# Fitting a nanobody to a GDSL esterase

The surface this nanobody covers is mostly helical, with a nonpolar patch bordered by charged and polar side chains and a short loop. It belongs to a bacterial GDSL-type esterase/lipase family protein.

Target sequence: MIVLQGINDMIHDPRTKDPALFAAGYREFVARLHAKGIKVIGATITPIKGWSGYDEQLETTRQGINEFVRTSGVFDAVVDFDKAIQDPADPLKIKPEFDAGDHLHPSDAGNAALAAAVDLGTL

Starting nanobody: QVQLQESGGGLVQAGGSLRLSCAASGSIADAIWLTWYRQAPGKQREWVATMFRNGDTTYASSVEGRFTLSRDNAKNTVYLQMNSLKPEDTAVYYCNLNERRDEYWGQGTQVTVSS

This is the structural model for those sequences.
């Protein structure tokens, strides 16, 4: 069983705003793992507001990818990492205790919250 | 099964405008996104713009400020308003719809921008 999250693809190279590239990558990756008998949990992309590379089109793309993860049915199961560590006062941000300080990477407590979300999803 | 039909292409002078339509045979209200691509002869398909279910839009830098997406859910149609057209906008324009695990493509409509 493998948990798949696309945050690094979204923020790095090519840093595309075309969500279909993510969808194609997800479908291809799931097909490859299924051919090996491995189940795939799709994870939503965690909040990024306040990160130094943030822009509104990137946020729009993140929301679209997360809707695809939640609703497409491509994955064997879904874990909502976005909701697991979001700040209730501003859901576009990581909750302060879960934030490593850059508004992008989870703290140790944030990573523990993500791991707990996976464990509950597999019950 | 959703079928997509593009229309509104044609020949236009540089600086002119066209509005492309992508009409769906079923409801587009539940589509996760609808995307326009374009492909010029001998070139790879290029992403142009995406509209998400909530109405938010994103654009390629080459068209931002000139092209505008809109939709009419009652007509199951998405529009691409193309203003200030340039010869480099010449291509076949395709719409693509992503609905749950299924992806649908139109046949394309030709846009030719003369100098």
């Amino acid at each position: 069983m493998i948990v798949l999250q696309g945050i690094n693809d979204m923020i790095h190279d090519p840093r595309t705003k075309d969500p279909a590239l993510f969808a194609a990558g997800y479908r291809e990756f799931v097909a490859r793992l299924h051919a090996k008998g491995i189940k795939v949990i799709g994870a939503t992309i965690t909040p990024i507001k306040g990160w130094s590379g943030y822009d509104e089109q990137l946020e729009t793309t993140r929301q679209g990818i997360n809707e695809f993860v939640r609703t497409s049915g491509v994955f064997d199961a879904v874990v909502d990492f976005d909701k697991a560590i979001q700040d209730p006062a501003d859901p576009l941000k990581i909750k302060p205790e879960f934030d490593a300080g850059d508004h992008l990477h989870p703290s140790d407590a944030g990573n523990a919250a993500l791991a707990a979300a996976v464990d509950l999803g597999t019950l | 099964q959703v079928q997509l039909q593009e229309s509104g292409g044609g020949l236009v002078q540089a600086g002119g405008s066209l509005r492309l339509s992508c009409a769906a045979s079923g409801s587009i209200a539940d589509a996760i996104w609808l995307t326009w691509y374009r492909q010029a002869p001998g070139k790879q398909r290029e992403w142009v713009a995406t509209m998400f279910r909530n109405g938010d839009t994103t654009y390629a830098s080459s068209v931002e400020g000139r092209f505008t997406l809109s939709r009419d859910n009652a007509k199951n149609t998405v529009y691409l308003q193309m203003n200030s057209l340039k010869p480099e906008d010449t291509a076949v324009y395709y719409c693509n719809l992503n609905e749950r695990r299924d992806e649908y493509w139109g046949q394309g409509t030709q846009v030719t921008v003369s100098s």

Residues are numbered sequentially along each chain, not by an antibody scheme. All structures and binding changes here are computed, with nothing measured at the bench. Each candidate mutates the running best binder, initially the starting nanobody, and is compared with it.

## The CDR2 and CDR3 edges

Problem: Binder Asp56, in CDR2, rests against target Thr60. What impact does Asp56Arg have on predicted binding strength?

Solution: It is essentially unaffected, and the mutation is set aside. Arginine forms a salt bridge with target Glu56 and hydrogen bonds to target Thr60 and Gln63. Meanwhile, binder Trp33 leaves target Gly64 and binder Arg101 loses its bond to target Arg27, which may cancel the gain.

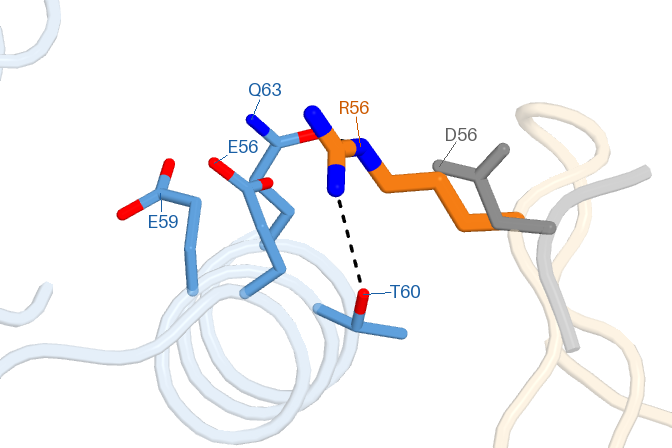
Asp56Arg near target Glu56, Thr60 and Gln63, with the old side chain gray, the new one orange and target residues blue. The close-ups each come from a single predicted structure, whose polar contacts are dashed; a bond that most other predictions lack is treated as absent in the text.

Problem: Binder Thr58, in CDR2, lies against target Gln57 and Thr60. Does Thr58Leu reduce predicted binding?

Solution: Yes, sharply, so threonine stays. Leucine touches the same residues, while binder Asp56 loses contact with target Thr60. The contacts explain little, though a larger, nonpolar side chain may suit these polar neighbours poorly.

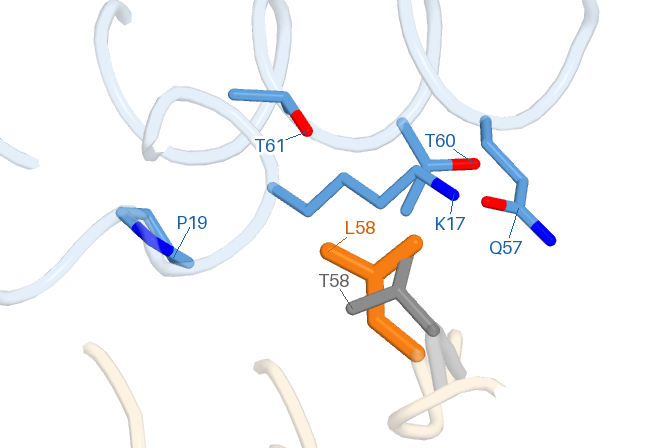
Thr58Leu beside target Gln57, Thr60 and Thr61.

Problem: Binder Arg101, in CDR3, hydrogen-bonds through its backbone to target Arg27 and Ser72, and through its side chain to the backbone of target Gly73. Tell me what Arg101Tyr does to modelled affinity.

Solution: It lowers it greatly, and the candidate is dropped. No reliable bound arrangement emerges. Plausibly, a rigid ring cannot replace arginine's long, flexible reach to the target backbone.

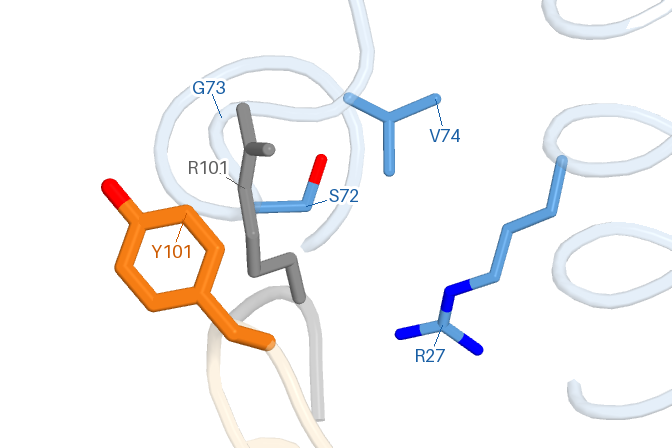
Arg101Tyr with target Arg27, Ser72, Gly73 and Val74.

Problem: In CDR2, binder Thr58 touches target Gln57 and Thr60, and the backbone of binder Tyr59 bonds to that same glutamine. In which direction does Thr58Lys+Tyr59Trp push predicted binding?

Solution: Far downward, so neither is kept. The nanobody cannot be placed with confidence. Losing threonine may again be costly, but this pair does not separate the two effects.

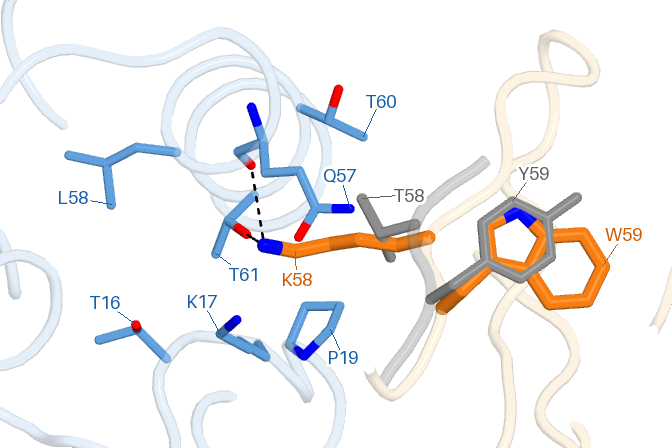
Thr58Lys+Tyr59Trp near target Lys17, Pro19, Gln57 and Thr60.

Problem: Binder Thr57, in CDR2, only grazes target Gln57 and Thr60. Identify the impact of Thr57Lys on computed binding strength.

Solution: It increases, and this candidate becomes the running best. Lysine merely brushes target Gln57, so direct contacts do not explain the gain. Longer-range attraction to the target's acidic residues is one possibility.

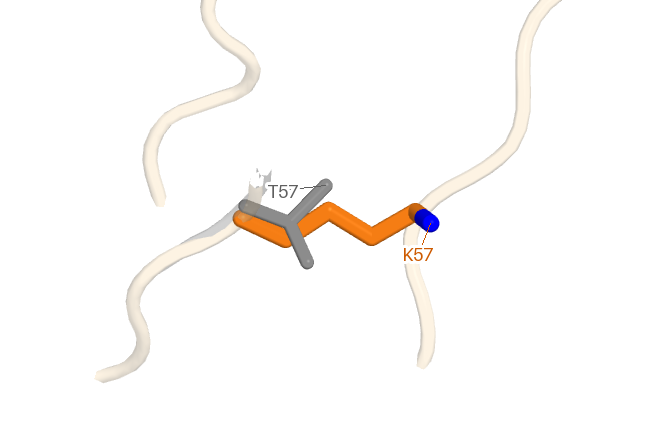
Thr57Lys, with no target residue near enough to be drawn.

Problem: Binder Arg100, in CDR3, leans on target Ser72. Is Arg100Tyr expected to reduce binding?

Solution: Yes, severely, and arginine stays. The modelled complex is too uncertain to give new contacts. A flexible, charged side chain may suit this polar edge better than an aromatic ring does.

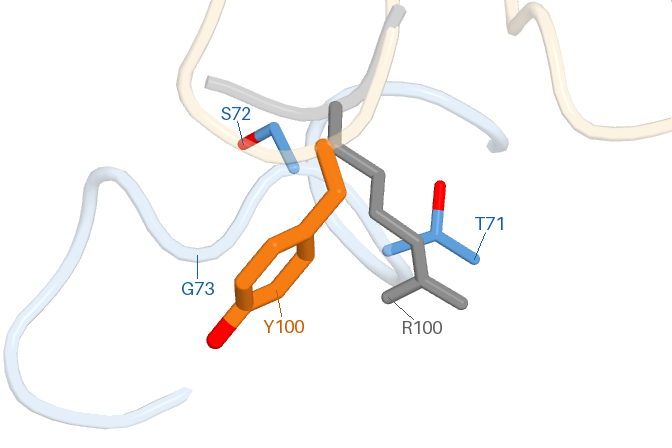
Arg100Tyr beside target Thr71, Ser72 and Gly73.

## The nonpolar patch and its borders

Problem: Binder Trp33, in CDR1, covers target Pro19, Ala20, Ala23, Gly64 and Phe68, while binder Arg100 meets target Ser72. What does Trp33Tyr+Arg100Ser do to predicted affinity?

Solution: It lowers it greatly, and both are discarded. Tyrosine bonds to the backbone of target Gly64 but misses target Ala23. The serine backbone and binder Asn98 bond to target Arg27, yet Asn98 leaves target Phe68 and binder Arg101 loses its bond to target Ser72. The smaller ring, the altered CDR3 contacts, or both could be responsible.

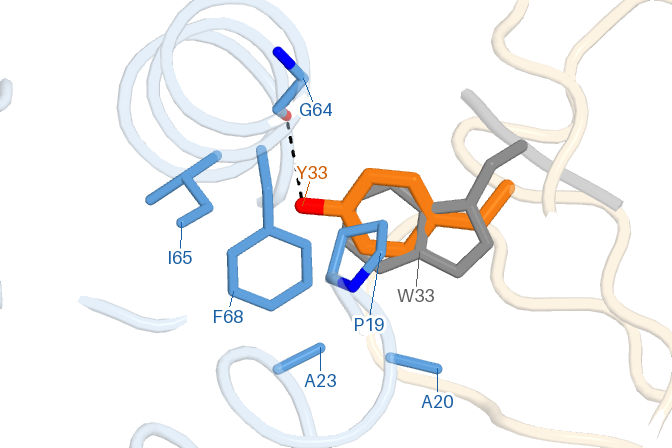
Trp33Tyr among target Pro19, Ala20, Ala23, Gly64 and Phe68.

Problem: Binder Phe52, in CDR2, sits against target Pro19, Thr60 and Gly64. Which way does Phe52Ile push modelled binding?

Solution: Upward, and it joins Thr57Lys in the running best. Isoleucine lies along target Thr60, Gln63 and Gly64. Binder Tyr37, in the framework, now touches target Ala20 and bonds to its backbone, although binder Trp33 gives up target Ala20 and Ala23, and binder Asn98 leaves target Phe68. The smaller side chain may let the surfaces settle together more comfortably.

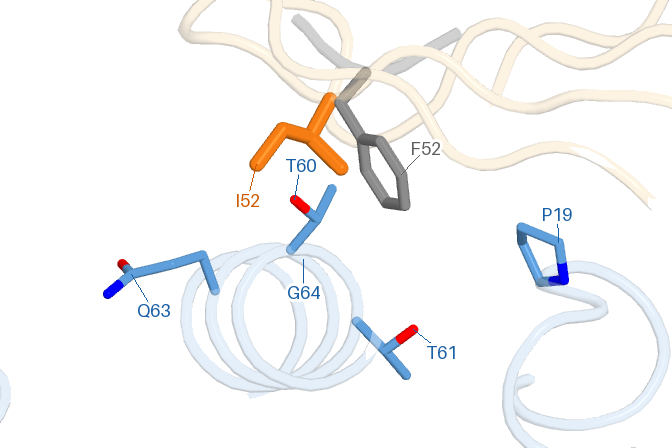
Phe52Ile with target Pro19, Thr60, Gln63 and Gly64.

Problem: Binder Thr35, in CDR1, scarcely reaches target Pro19, while binder Thr50, in CDR2, rests on it. How does Thr35Met+Thr50Tyr affect predicted binding strength?

Solution: It decreases steeply, so both threonines remain. The new side chains each touch the proline, but binder Trp47, Ile52 and Asp56 lose target Lys17, Gly64 and Thr60, respectively. Added bulk at either position may prop the surfaces apart.

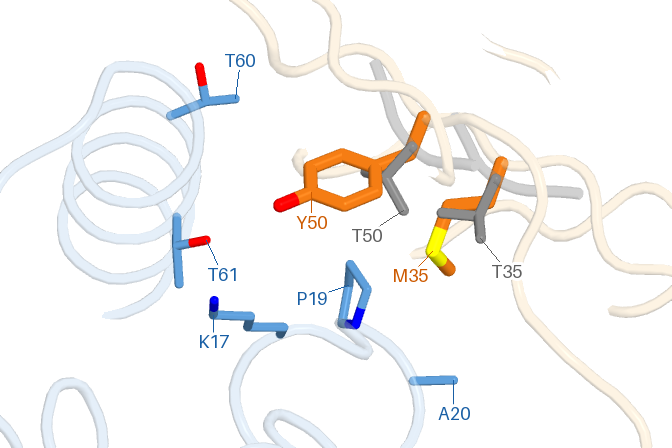
Thr35Met+Thr50Tyr around target Lys17, Pro19 and Ala20.

Problem: Binder Lys57 now skims target Gln57 and Thr60. Does the reversal Lys57Thr reduce computed binding?

Solution: No, it roughly holds, and the running best keeps its lysine. Threonine makes the same faint contacts. The earlier benefit may depend on the surrounding sequence, which weakens the case for simple charge attraction.

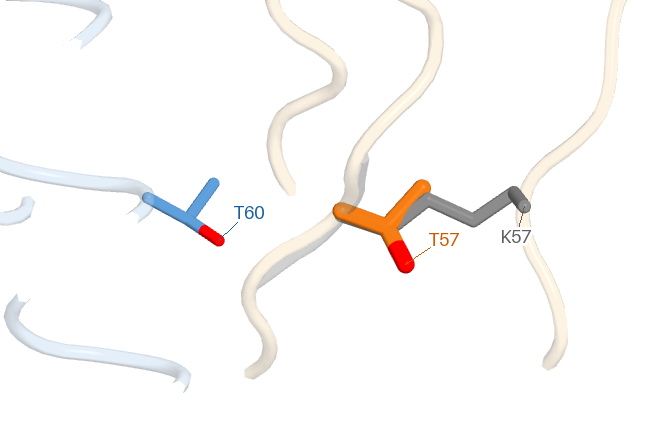
Lys57Thr near target Thr60.

Problem: Binder Thr35 has only marginal contact with target Pro19. Tell me what Thr35Arg does to predicted affinity.

Solution: It lowers it by a wide margin, and the candidate is dropped. Arginine makes a salt bridge with target Asp18 and touches target Ala20. However, binder Tyr37 loses its packing against both and its bond to the alanine's backbone. The long side chain seems to displace a useful neighbour.

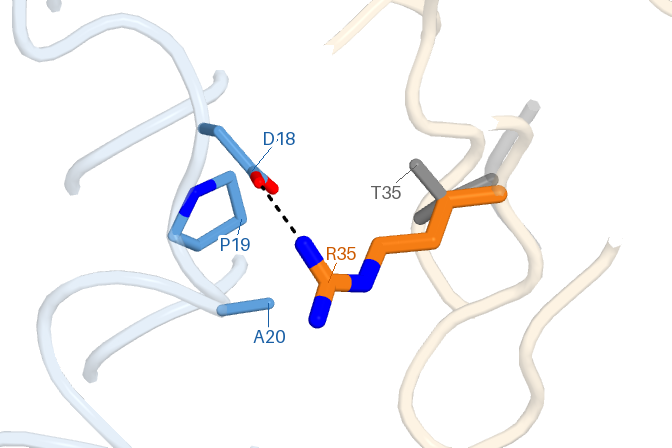
Thr35Arg beside target Asp18, Pro19 and Ala20.

## Along the helix from target Glu56 to Thr71

Problem: Binder Asp56 touches target Thr60, and binder Asn98, in CDR3, is just within reach of target Arg27. In which direction does Asp56Arg+Asn98Leu push predicted binding?

Solution: Upward, and both enter the running best. Arginine pairs with target Glu56 and hydrogen-bonds to target Thr60. Leucine settles against target Phe68, and binder Trp33 gains target Ile65. Since Asp56Arg alone makes little difference in the starting nanobody, leucine's nonpolar contact is a tempting explanation, but the background has changed and leucine is never tested alone.

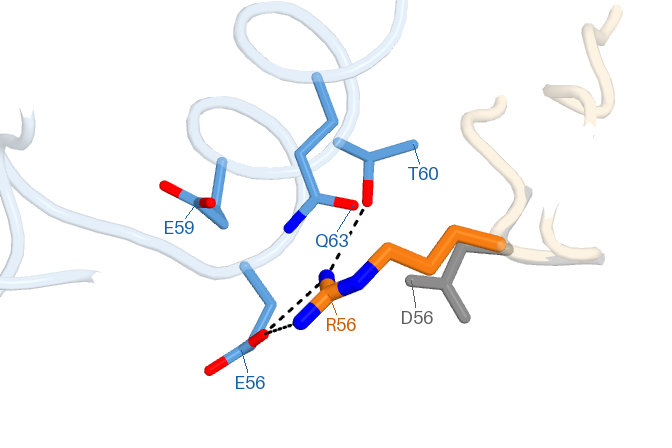
Asp56Arg with target Glu56, Glu59, Thr60 and Gln63.

Problem: Binder Tyr59 makes a backbone hydrogen bond to target Gln57. Identify the impact of Tyr59Ala on modelled binding strength.

Solution: It is about the same, and tyrosine stays. Alanine keeps the backbone bond, and binder Glu64 also bonds to target Gln57. The ring appears dispensable, probably because the main chain makes the contact.

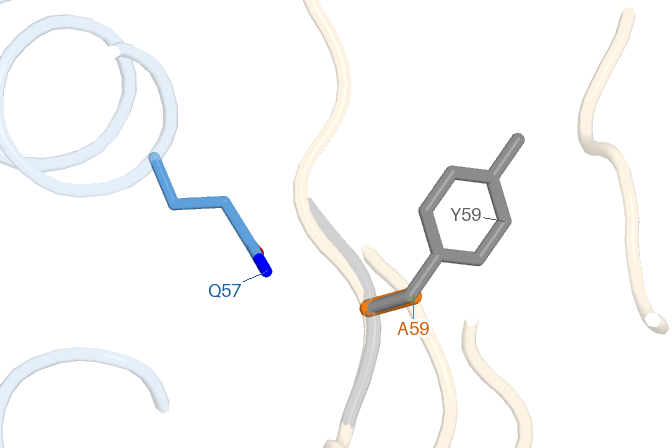
Tyr59Ala beside target Gln57.

Problem: Binder Arg56 has a salt bridge to target Glu56 and a hydrogen bond to target Thr60. Does Arg56Tyr reduce predicted binding?

Solution: Yes, heavily, so arginine is retained. Tyrosine touches target Thr60 and Gln63 but makes neither bond, and binder Ile32, Trp33 and Ile52 each lose some packing. Because aspartate serves about as well as arginine in the starting nanobody, the ring's bulk may matter alongside the lost salt bridge.

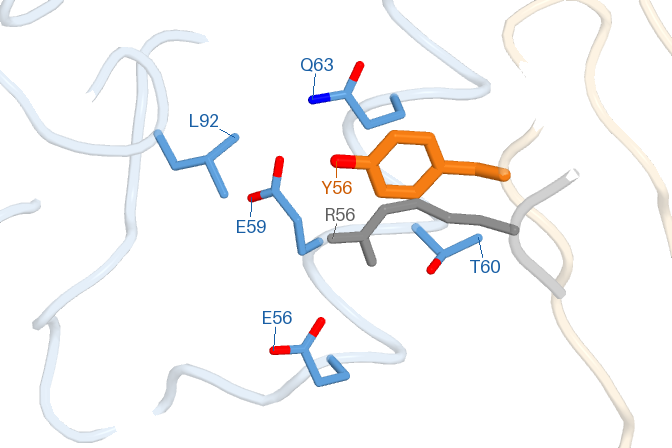
Arg56Tyr near target Glu56, Thr60 and Gln63.

Problem: Binder Ile32, in CDR1, lies against target Glu67 and Phe68, while binder Arg101 bonds to target Arg27 and Gly73. What does Ile32Arg+Arg101Leu do to computed affinity?

Solution: It lowers it greatly, and neither is kept. The new arginine gains a salt bridge to target Glu67 and a hydrogen bond to target Thr71. Leucine touches target Arg27, Phe68 and Val74 but cannot bond to target Gly73, and binder Trp33 loses target Gly64 and Ile65. These losses may outweigh the gains, though neither mutation can be singled out.

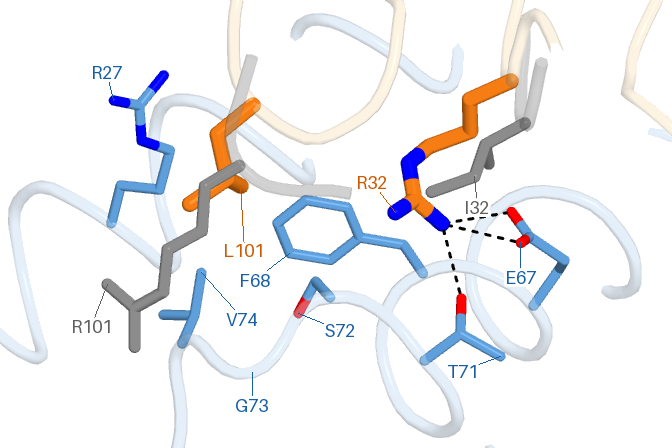
Ile32Arg+Arg101Leu among target Arg27, Glu67, Phe68, Thr71 and Gly73.

Problem: Binder Trp33 now spans target Pro19, Gly64, Ile65 and Phe68. Which way does Trp33Phe push predicted binding?

Solution: Downward, so tryptophan stays. Phenylalanine touches target Pro19, Ala20 and Gly64 but misses target Ile65 and Phe68. Binder Tyr37 loses its hydrogen bonds, while binder Trp47 and Thr50 gain bonds to target Asp18. Tryptophan's larger ring system probably bridges this patch better.

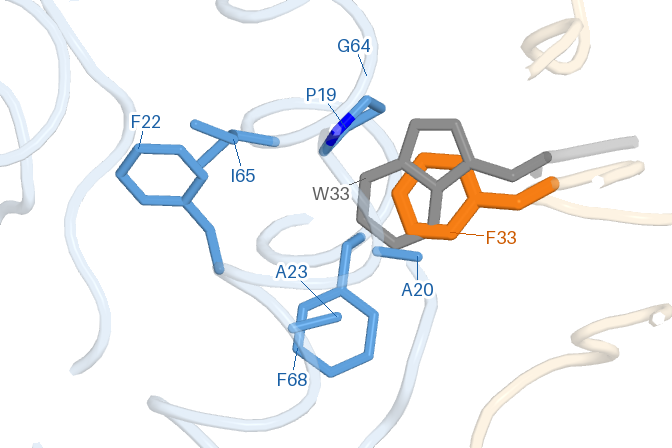
Trp33Phe with target Pro19, Ala20, Gly64, Ile65 and Phe68.

## The whole interface

The best design overall carries Phe52Ile+Asp56Arg+Thr57Lys+Asn98Leu. It is predicted to bind far better than the starting nanobody, and its interface is modelled with confidence.

Final sequence: QVQLQESGGGLVQAGGSLRLSCAASGSIADAIWLTWYRQAPGKQREWVATMIRNGRKTYASSVEGRFTLSRDNAKNTVYLQMNSLKPEDTAVYYCNLLERRDEYWGQGTQVTVSS

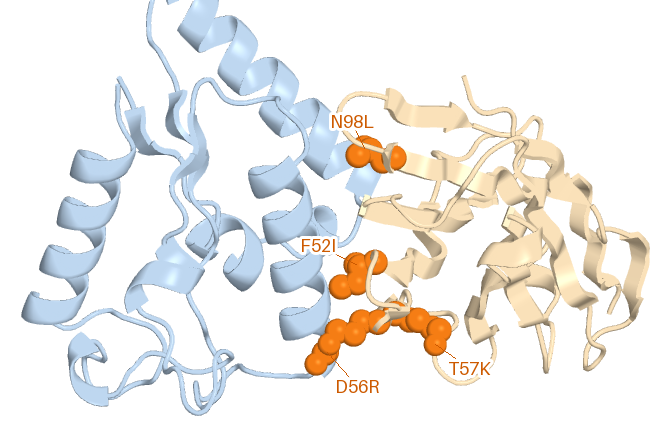
The final complex, with the target pale blue, the binder pale orange and side chains that differ from the start as orange spheres.

What, then, does this target want? On the nonpolar patch, the predictions favor binder Trp33 reaching from target Pro19 to Phe68, and a compact isoleucine over phenylalanine at binder position 52. Nonpolar binder Ile32 and Leu98 also meet target Phe68, though neither is tested separately. The unmutated framework residues Tyr37 and Trp47 of the binder cover the area around target Asp18.

At the polar border, the favored design pairs binder Arg56 with target Glu56 and the unmutated binder Arg53 with target Glu67. It keeps a small, polar threonine at binder position 58 and flexible arginines at 100 and 101, the latter reaching the backbone of target Gly73. Binder position 59 tolerates alanine, and 57 accepts lysine or threonine once Ile52 is present.

The predictions disfavor shrinking binder Trp33, placing tyrosine at binder positions 56, 100 or 101, and adding bulk at 35, 58 and possibly 50. They also caution against gaining a salt bridge at the expense of the packing around it.